# Mutational analysis of a nanobody designed against an Lsr2-like DNA bridging protein

Target (Lsr2-like DNA bridging protein, possibly a single domain): MADKLWEVSGTFVRNGAKREFNNVYSGKNADAAKSAAMKDYNTHVRAGYEKKVSYGKLSITKVEEWTKERARAFAKSKGF

Starting nanobody (VHH, 124 residues): EVQLVESGGGVVQPGGSLRLSCAASGFTLSDYFLYWYRQAAGIERELIASIIMPGYLDYVDSVKGRFTISRDNSENTMYLQMNSLRAEDTGLYYCAAQPFSNFDRGSKGRESYWGQGTLVTVSS

Backbone model:
């Protein structure tokens, strides 16, 4: 069954540099989306050991529903 | 190198049909939000259709019921089936892709990739 979409935002450390992220995940609620983001990040951490890329602290600062209206607005802002 | 290449544009009479293709190389479309845009002369680029998750398709009102967006993961290609074409559908059609996640891209955020466009002309 399709869940809602959620934008999970925050920061992470990659190769010693702090980076921002704004990723989209499906989930029944905000907590499920947060868990999906953490699982996605852990996959990158594991792959990083093999590729010699270090991943540091992940900090999730915002979780918001990624509604159709927000997706449309975001896509429209991508014009030239 | 990452590329999106549109094809399938052409000249068609009102009421006709065209199928546009958007082939991706250098990345896997299933990891991306997918979009079709069009641009008529002198007008801002307009979003017309999107795939933002499996089974989650969206259309602007002006194309609903006439256009169908789809994706074939085995061909790494997105399609736009355009039926019942009208003169006002004339324009340059672009495909675009935006990643779900940027953990492996560093600090650039969710960069969009764009094709060069394929021209659709609907004229009698």
């Amino acid at each position: 069954m399709a869940d809602k979409l959620w934008e999970v935002s925050g920061t992470f450390v990659r190769n010693g540099a702090k980076r921002e992220f704004n990723n989209v995940y499906s989930g029944k609620n905000a907590d499920a989306a947060k868990s999906a983001a953490m699982k996605d990040y852990n996959t990158h951490v594991r792959a990083g050991y093999e590729k010699k890329v270090s991943y540091g602290k992940l900090s999730i600062t915002k979780v918001e529903e990624w509604t159709k209206e927000r997706a449309r607005a975001f896509a429209k802002s991508k014009g030239f | 190198e990452v590329q999106l290449v549109e094809s399938g544009g052409g000249v068609v009479q009102p009421g006709g049909s065209l199928r546009l293709s958007c082939a991706a190389s250098g990345f896997t479309l299933s990891d991306y939000f997918l979009y079709w845009y069009r641009q008529a002369a002198g007008i801002e680029r307009e979003l017309i259709a999107s795939i933002i998750m499996p089974g989650y398709l969206d259309y602007v009102d002006s194309v609903k019921g006439r256009f169908t967006i789809s994706r074939d993961n085995s061909e790494n290609t997105m399609y736009l089936q355009m039926n019942s074409l009208r003169a006002e559908d004339t324009g340059l059609y672009y495909c675009a892709a935006q990643p779900f996640s940027n953990f492996d891209r560093g600090s650039k955020g969710r960069e969009s990739y764009w094709g060069q466009g394929t021209l659709v002309t609907v004229s009698s």

The site spans target strand residues L5, F12 and E20 to S26, a helical surface bearing D40, Y41 and H44, and a C-terminal helix bearing K68, A71, R72, F74, A75 and K78, just after loop residue W66. Both chains are numbered sequentially, not by an antibody scheme.

All structures and changes in binding are computed predictions, not laboratory measurements. Each design mutates the parent sequence, meaning the best binder so far, and its mutations are carried forward only if predicted binding improves.

## 1. N102->L/R110->L

N102->L/R110->L, applied to the starting nanobody, yields a much looser predicted binder. In the parent's CDR3, N102 lies against target F21 and has a backbone hydrogen bond to target N23, while R110 forms a salt bridge with target E7 and hydrogen-bonds to the target N22 backbone. Leucine cannot supply arginine's polar interactions, but the mutant has no reliable pose, and neither mutation can be singled out.

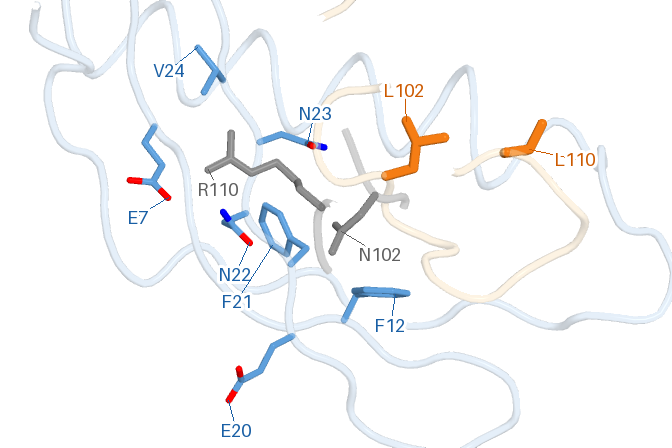
N102->L/R110->L, with old side chains in gray, new ones in orange and target residues, including E7, F21, N22 and N23, in blue. In every panel, a dashed line is a polar contact in that particular model; the description keeps to bonds found in a majority of the models.

## 2. D104->S

As a result of D104->S, predicted affinity decreases. D104, in CDR3, only grazes target R14, H44 and Y55, and the serine variant cannot be placed with confidence. The negative charge may be useful near target R14 even without close contact.

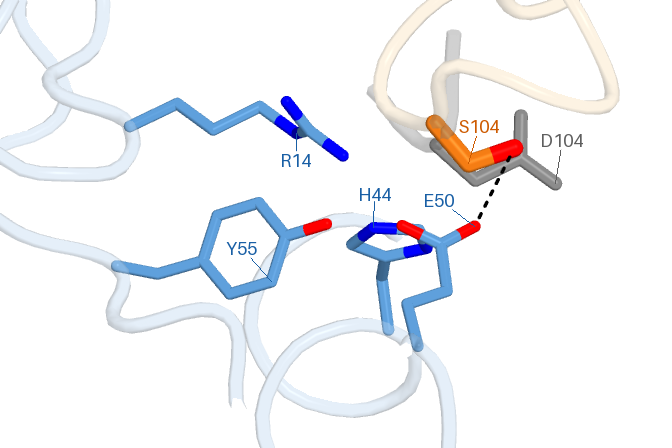
D104->S with target R14, H44, E50 and Y55.

## 3. F100->D/S101->P

For F100->D/S101->P, the predicted binding is greatly weakened relative to the parent sequence. In CDR3, F100 pairs backbone to backbone with target strand residue V24, and S101 hydrogen-bonds to target N23 and D40. Proline removes a hydroxyl and constrains the backbone, while aspartate replaces a ring with a charge. Either could disturb the pairing, although the mutant's geometry is uncertain.

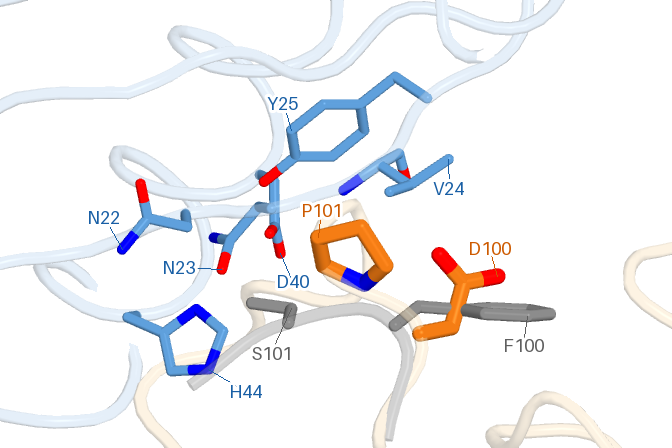
F100->D/S101->P overlaid on the parent pose, with target N23, V24 and D40.

## 4. F103->R/G106->M

Once F103->R/G106->M is made, the binder is expected to grip the target more loosely than the parent sequence does. F103 of CDR3 nestles among target F12, F21, D40, Y41, H44 and L58, with its backbone hydrogen-bonded to target Y55. Binder G106 merely brushes target F12 and R19. No dependable pose emerges. A charged side chain probably suits this largely aromatic pocket poorly, though methionine may also restrict the loop.

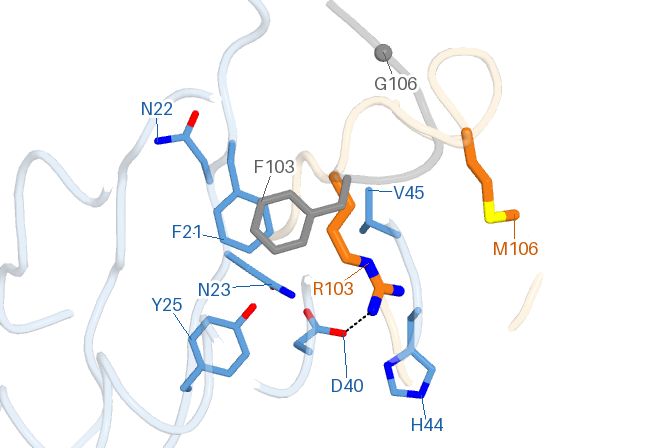
F103->R/G106->M with target F21, Y25, D40 and H44.

## 5. Q98->L/R110->W

Applying Q98->L/R110->W yields a looser binder in the prediction. Both positions are in CDR3, where Q98 rests on target F74 and R110 engages target E7 and N22. The hydrophobic replacements give up an amide and a salt bridge, but without a trustworthy model of the complex it is unclear which loss matters.

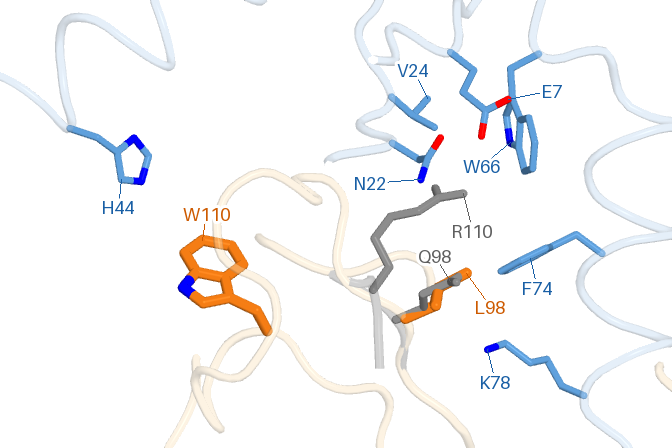
Q98->L/R110->W overlaid on the parent pose, with target E7, N22, F74 and K78.

## 6. I52->H/R110->W

As a result of I52->H/R110->W, computed affinity increases, and this design becomes the parent sequence. In CDR2, I52 touches target L5, whereas H52 lies against target W66 and A71. W110 gives up the salt bridge to target E7 and only skims target N22, N23 and K78, so that bridge is apparently dispensable here.

Elsewhere, binder F33 gains contact with target F74, and binder Y37 with target G79. Binder Y56 leaves target K68 and hydrogen-bonds to the target D3 backbone. The histidine ring may seat CDR2 better beside the target's tryptophan, but neither mutation is tested alone.

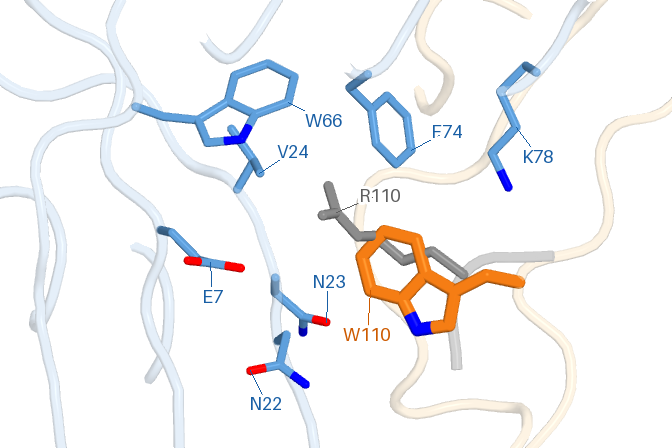
R110->W with target E7, N22, N23 and K78.

## 7. D58->W/Q98->D

With D58->W/Q98->D, modelled binding is much weaker than that of the parent sequence. D58, in CDR2, forms salt bridges with target K68 and R72, and binder Q98 contacts target F74 and K78. The mutant has no well-defined pose. Removing the charge at 58 and shortening the side chain at 98 plausibly loosens the hold on both ends of this helix.

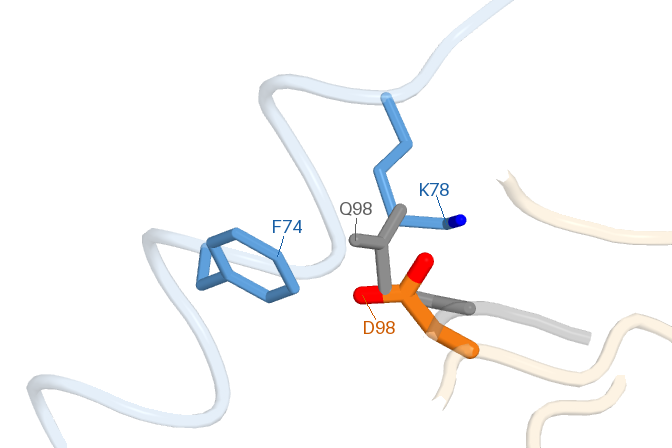
Q98->D with target F74 and K78.

## 8. D58->L/S107->M

Once D58->L/S107->M is made, the predicted grip is far looser than the parent's. Leucine is close to aspartate in shape but cannot form salt bridges with target K68 and R72. Methionine adds bulk in CDR3, where S107 meets target R19. The lost charge is a likely contributor, although the new contacts cannot be assigned reliably.

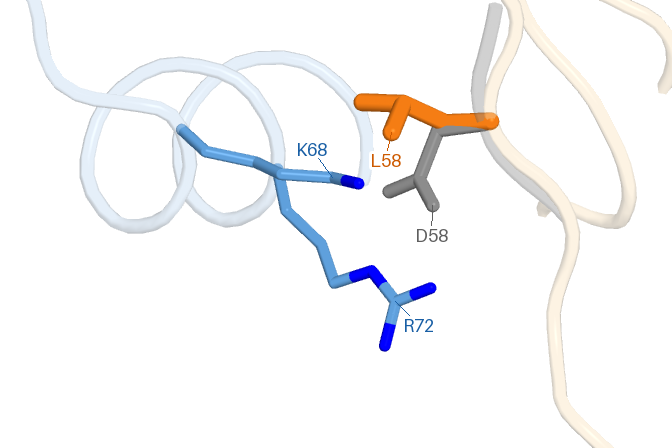
D58->L overlaid on the parent pose, with target K68 and R72.

## 9. D58->H

D58->H, applied alone, yields a looser predicted binder. The salt bridges to target K68 and R72 disappear and the nanobody shifts, bringing H58 against target A75 and F80. Binder framework residue Y35 loses target A75, while binder Y37 loses both its hydrogen bond to that residue's backbone and its contact with target G79. This suggests that the aspartate helps hold the binder in register along the helix.

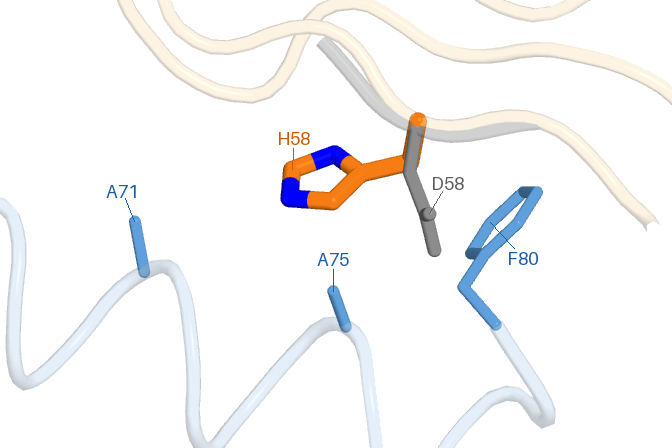
D58->H, with the parent binder overlaid on the new pose beside target A71, A75 and F80.

## 10. Y56->F/L57->I

As a result of Y56->F/L57->I, predicted affinity increases, and both CDR2 mutations join the parent sequence. Y56 lies along target A2 to L5 and hydrogen-bonds to the backbone of target D3 and K4. F56 lacks those bonds but still covers target D3 to L5 and reaches target S26. Residue 57 makes no consistent target contact as either leucine or isoleucine, and binder D104 loses a hydrogen bond to target H44.

Ring packing thus seems sufficient at 56. The contacts do not fully explain the gain, and an indirect effect of I57 remains possible.

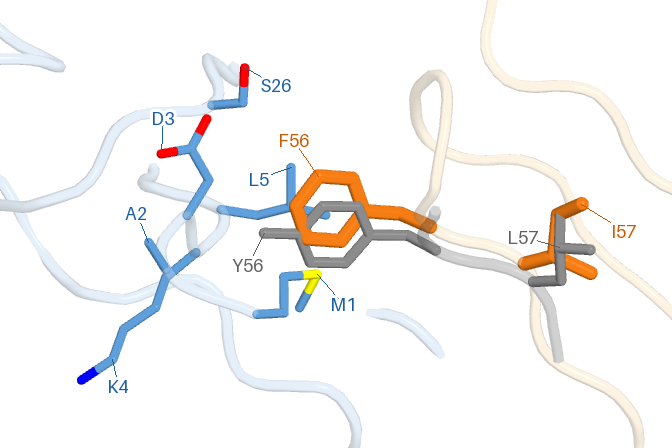
Y56->F/L57->I with target D3, K4, L5 and S26.

## 11. H52->N/M53->S

For H52->N/M53->S, the prediction is a large weakening relative to the parent sequence. N52 exchanges histidine's packing against target W66 and A71 for a hydrogen bond to that tryptophan. M53 touches target L5 and V24, whereas S53 reaches only L5. Binder F56 moves from target D3, K4 and S26 to target W66, T67 and K68. Two smaller polar side chains probably leave CDR2 underpacked.

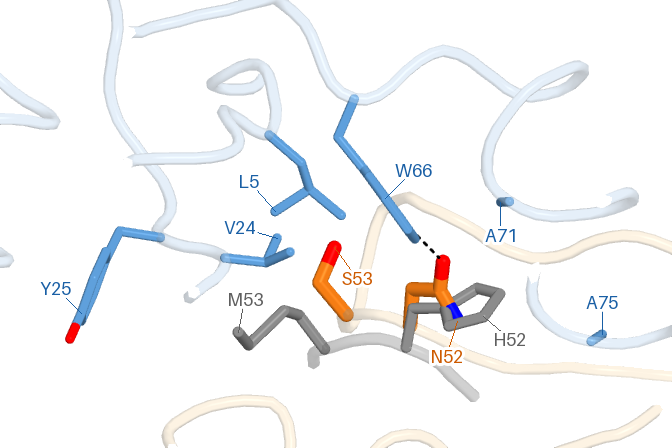
H52->N/M53->S with target L5, V24, W66 and A71.

## 12. M53->S

With only M53->S made, the binder is expected to hold the target more loosely than the parent sequence does. Serine loses target V24 and scarcely reaches target L5. Binder F56 again slips from target D3 and K4 toward K68, binder H52 picks up target L5, and binder F33 loses target F74. Methionine's long nonpolar chain appears to brace CDR2 against the strands. The larger loss in design 11 suggests that H52->N adds a cost of its own.

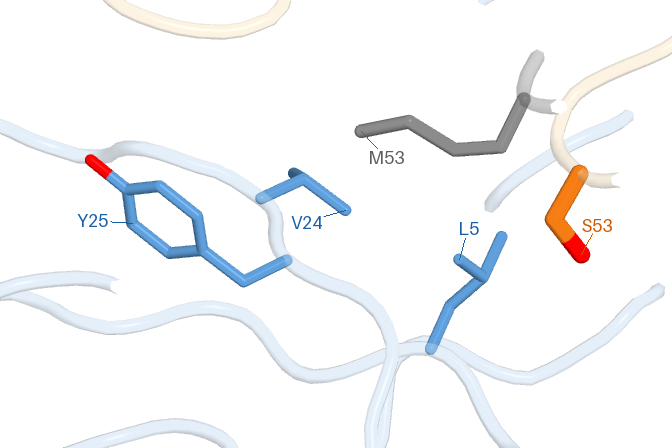
M53->S with target L5, V24 and Y25.

## 13. S101->H/F103->R

S101->H/F103->R, applied to the parent sequence, yields a far looser modelled binder. Histidine may be too large for the spot where S101 hydrogen-bonds to target N23 and D40, and arginine again replaces the ring that sits among target F12, F21 and Y41. The pose is uncertain, so neither explanation can be checked against new contacts.

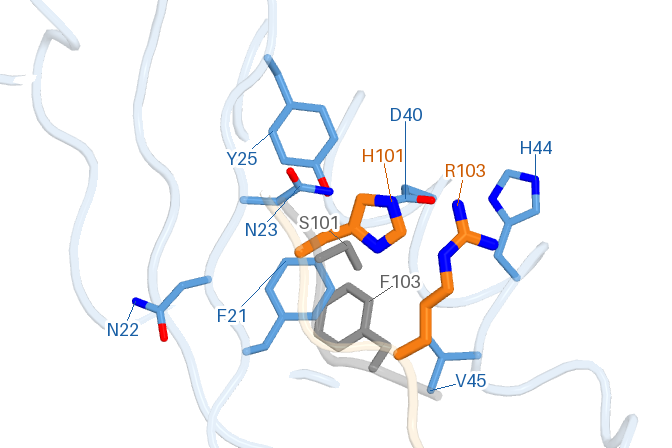
S101->H/F103->R with target F21, N23, D40 and H44.

## 14. H52->I/S112->V

As a result of H52->I/S112->V, predicted affinity falls sharply. The restored I52 contacts target L5 and A71 but not W66. Binder F33 loses target W66 and F74, and binder L47 loses target K76. In CDR3, V112 sits against target K78, which S112 hardly reaches. Together with design 6, this points to a preference for histidine at 52, although valine may share responsibility.

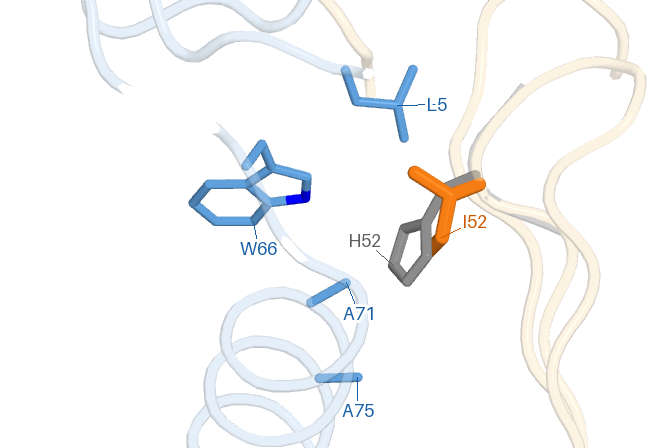
H52->I with target L5, W66, A71 and A75.

## 15. D58->Y/G106->Q

For D58->Y/G106->Q, computed binding is greatly weakened relative to the parent sequence. Y58 leans on target R72, but both salt bridges are gone. Q106 gains packing and a hydrogen bond with target R14, whereas glycine only brushes target R19. Binder F33, L47 and F56 lose target W66, K76 and D3, respectively. The added CDR3 contact apparently cannot offset these losses.

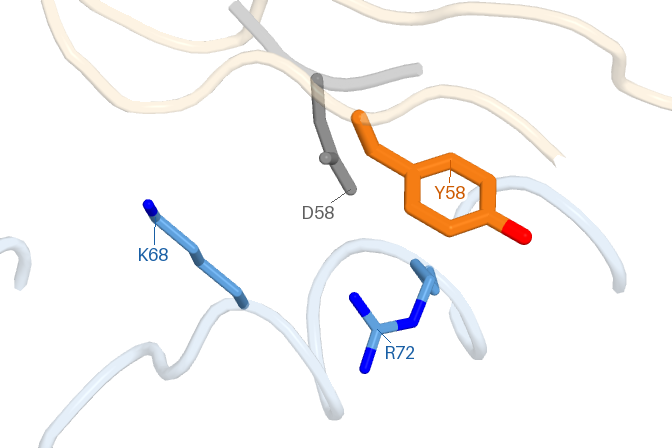
D58->Y with target K68 and R72.

## 16. H52->P/F100->R

Once H52->P/F100->R is made, the binder is predicted to grip much more loosely than the parent sequence. P52 touches target L5 instead of W66 and A71, and binder F33, M53 and F56 lose target W66, V24 and S26, respectively. R100 preserves the main-chain hydrogen bond to target V24. The visible disruption therefore centres on CDR2, though a cost from arginine cannot be excluded.

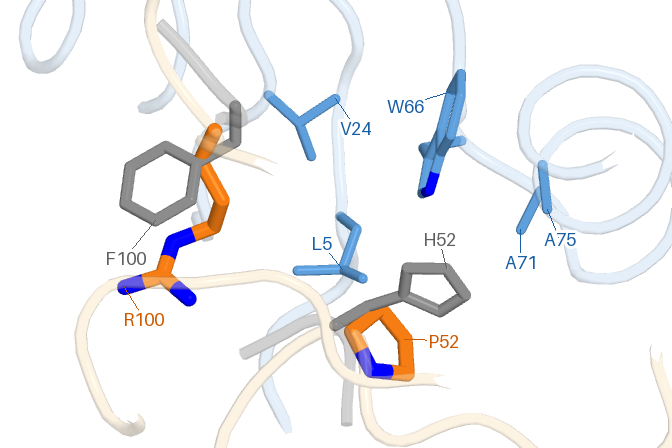
H52->P/F100->R with target L5, V24, W66 and A71.

## 17. F56->Y/D58->G

Applying F56->Y/D58->G yields a much looser predicted binder. The ring covering target D3, K4, L5 and S26 regains its hydroxyl, and glycine removes the carboxylate paired with target K68 and R72. No convincing pose results. Because earlier parent sequences accommodate Y56, the lost aspartate is the likelier cause.

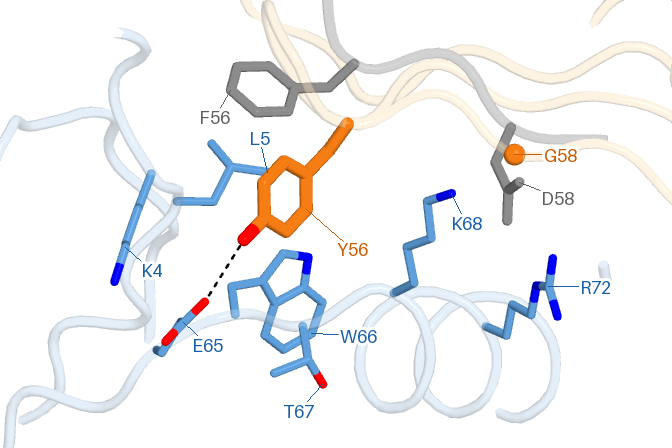
F56->Y/D58->G with target K4, L5, K68 and R72.

## 18. Q98->Y

As a result of Q98->Y, predicted affinity increases, and the mutation enters the parent sequence. Q98 contacts target F74 and K78, whereas Y98 contacts only K78, so the contacts alone do not explain the gain. A broad, rigid ring may offer the lysine's aliphatic chain a better surface than flexible glutamine does.

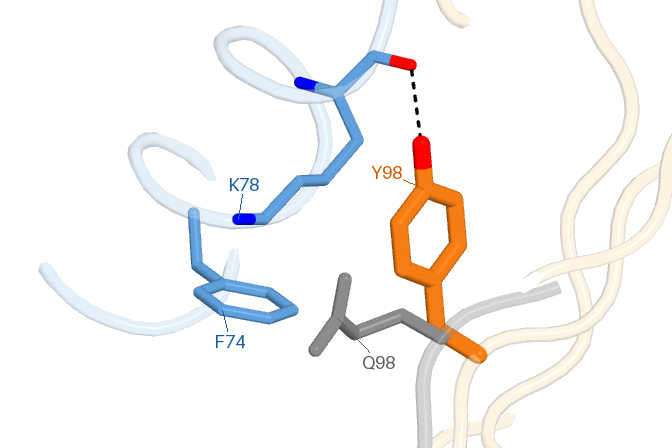
Q98->Y with target F74 and K78.

## 19. Y98->G

For Y98->G, predicted binding is far weaker than that of the parent sequence. Glycine removes the side chain resting on target K78, and the binder can no longer be positioned confidently. Lost packing and added flexibility at the base of CDR3 are both plausible causes.

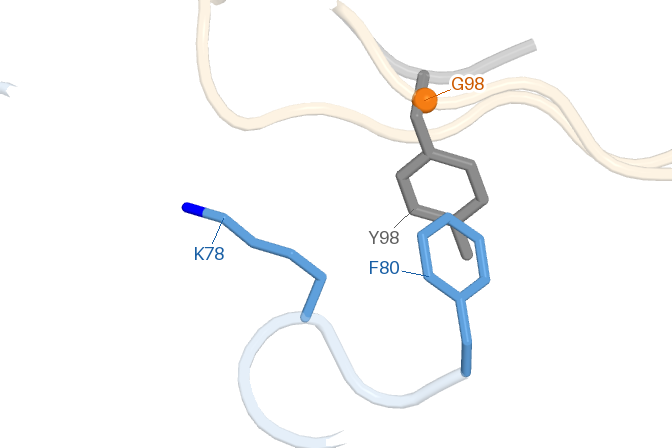
Y98->G with target K78 and F80.

## Final design

Design 18 is the best overall and carries I52->H/Y56->F/L57->I/Q98->Y/R110->W. Its predicted binding is far better than that of the starting nanobody, although confidence in the modelled interface is only moderate.

Final sequence: EVQLVESGGGVVQPGGSLRLSCAASGFTLSDYFLYWYRQAAGIERELIASIHMPGFIDYVDSVKGRFTISRDNSENTMYLQMNSLRAEDTGLYYCAAYPFSNFDRGSKGWESYWGQGTLVTVSS

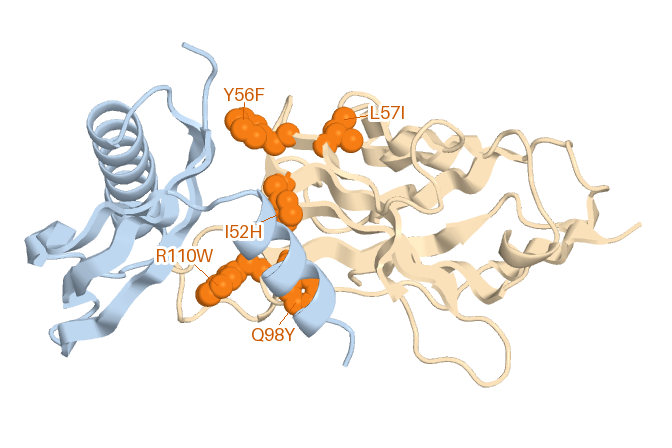
The final complex, with the target in pale blue, the binder in pale orange and side chains that differ from the start as orange spheres.

## What the predictions favor

In CDR3, the predictions favor keeping F100 to D104 intact. The binder backbone hydrogen-bonds to target N23 and V24, small polar S101 bridges target N23 and D40, aromatic F103 fills the pocket around target F21 and Y41, and acidic D104 pairs with target R14 in the final model. At binder position 98, tyrosine against target K78 is preferred to glutamine and strongly preferred to glycine.

In CDR2, they favor histidine at 52 against target W66 and A71, a long nonpolar side chain at 53 over target L5 and V24, and an aromatic ring at 56 along the target's N-terminus. Aspartate at 58 complements target K68 and R72, and every design that replaces it fares worse. Binder F33, Y35, Y37 and L47 support the same helix but are not varied.

The changes to avoid are neutralizing binder D58 or D104, trimming 53 or 98 to a small residue and, on the weaker evidence of paired mutations, replacing H52, putting proline or histidine at 101, or putting arginine at 103. Polar contacts are not equally valuable: the best design does without the binder's R110 salt bridge and Y56 hydrogen bonds, but keeps the salt bridges of D58.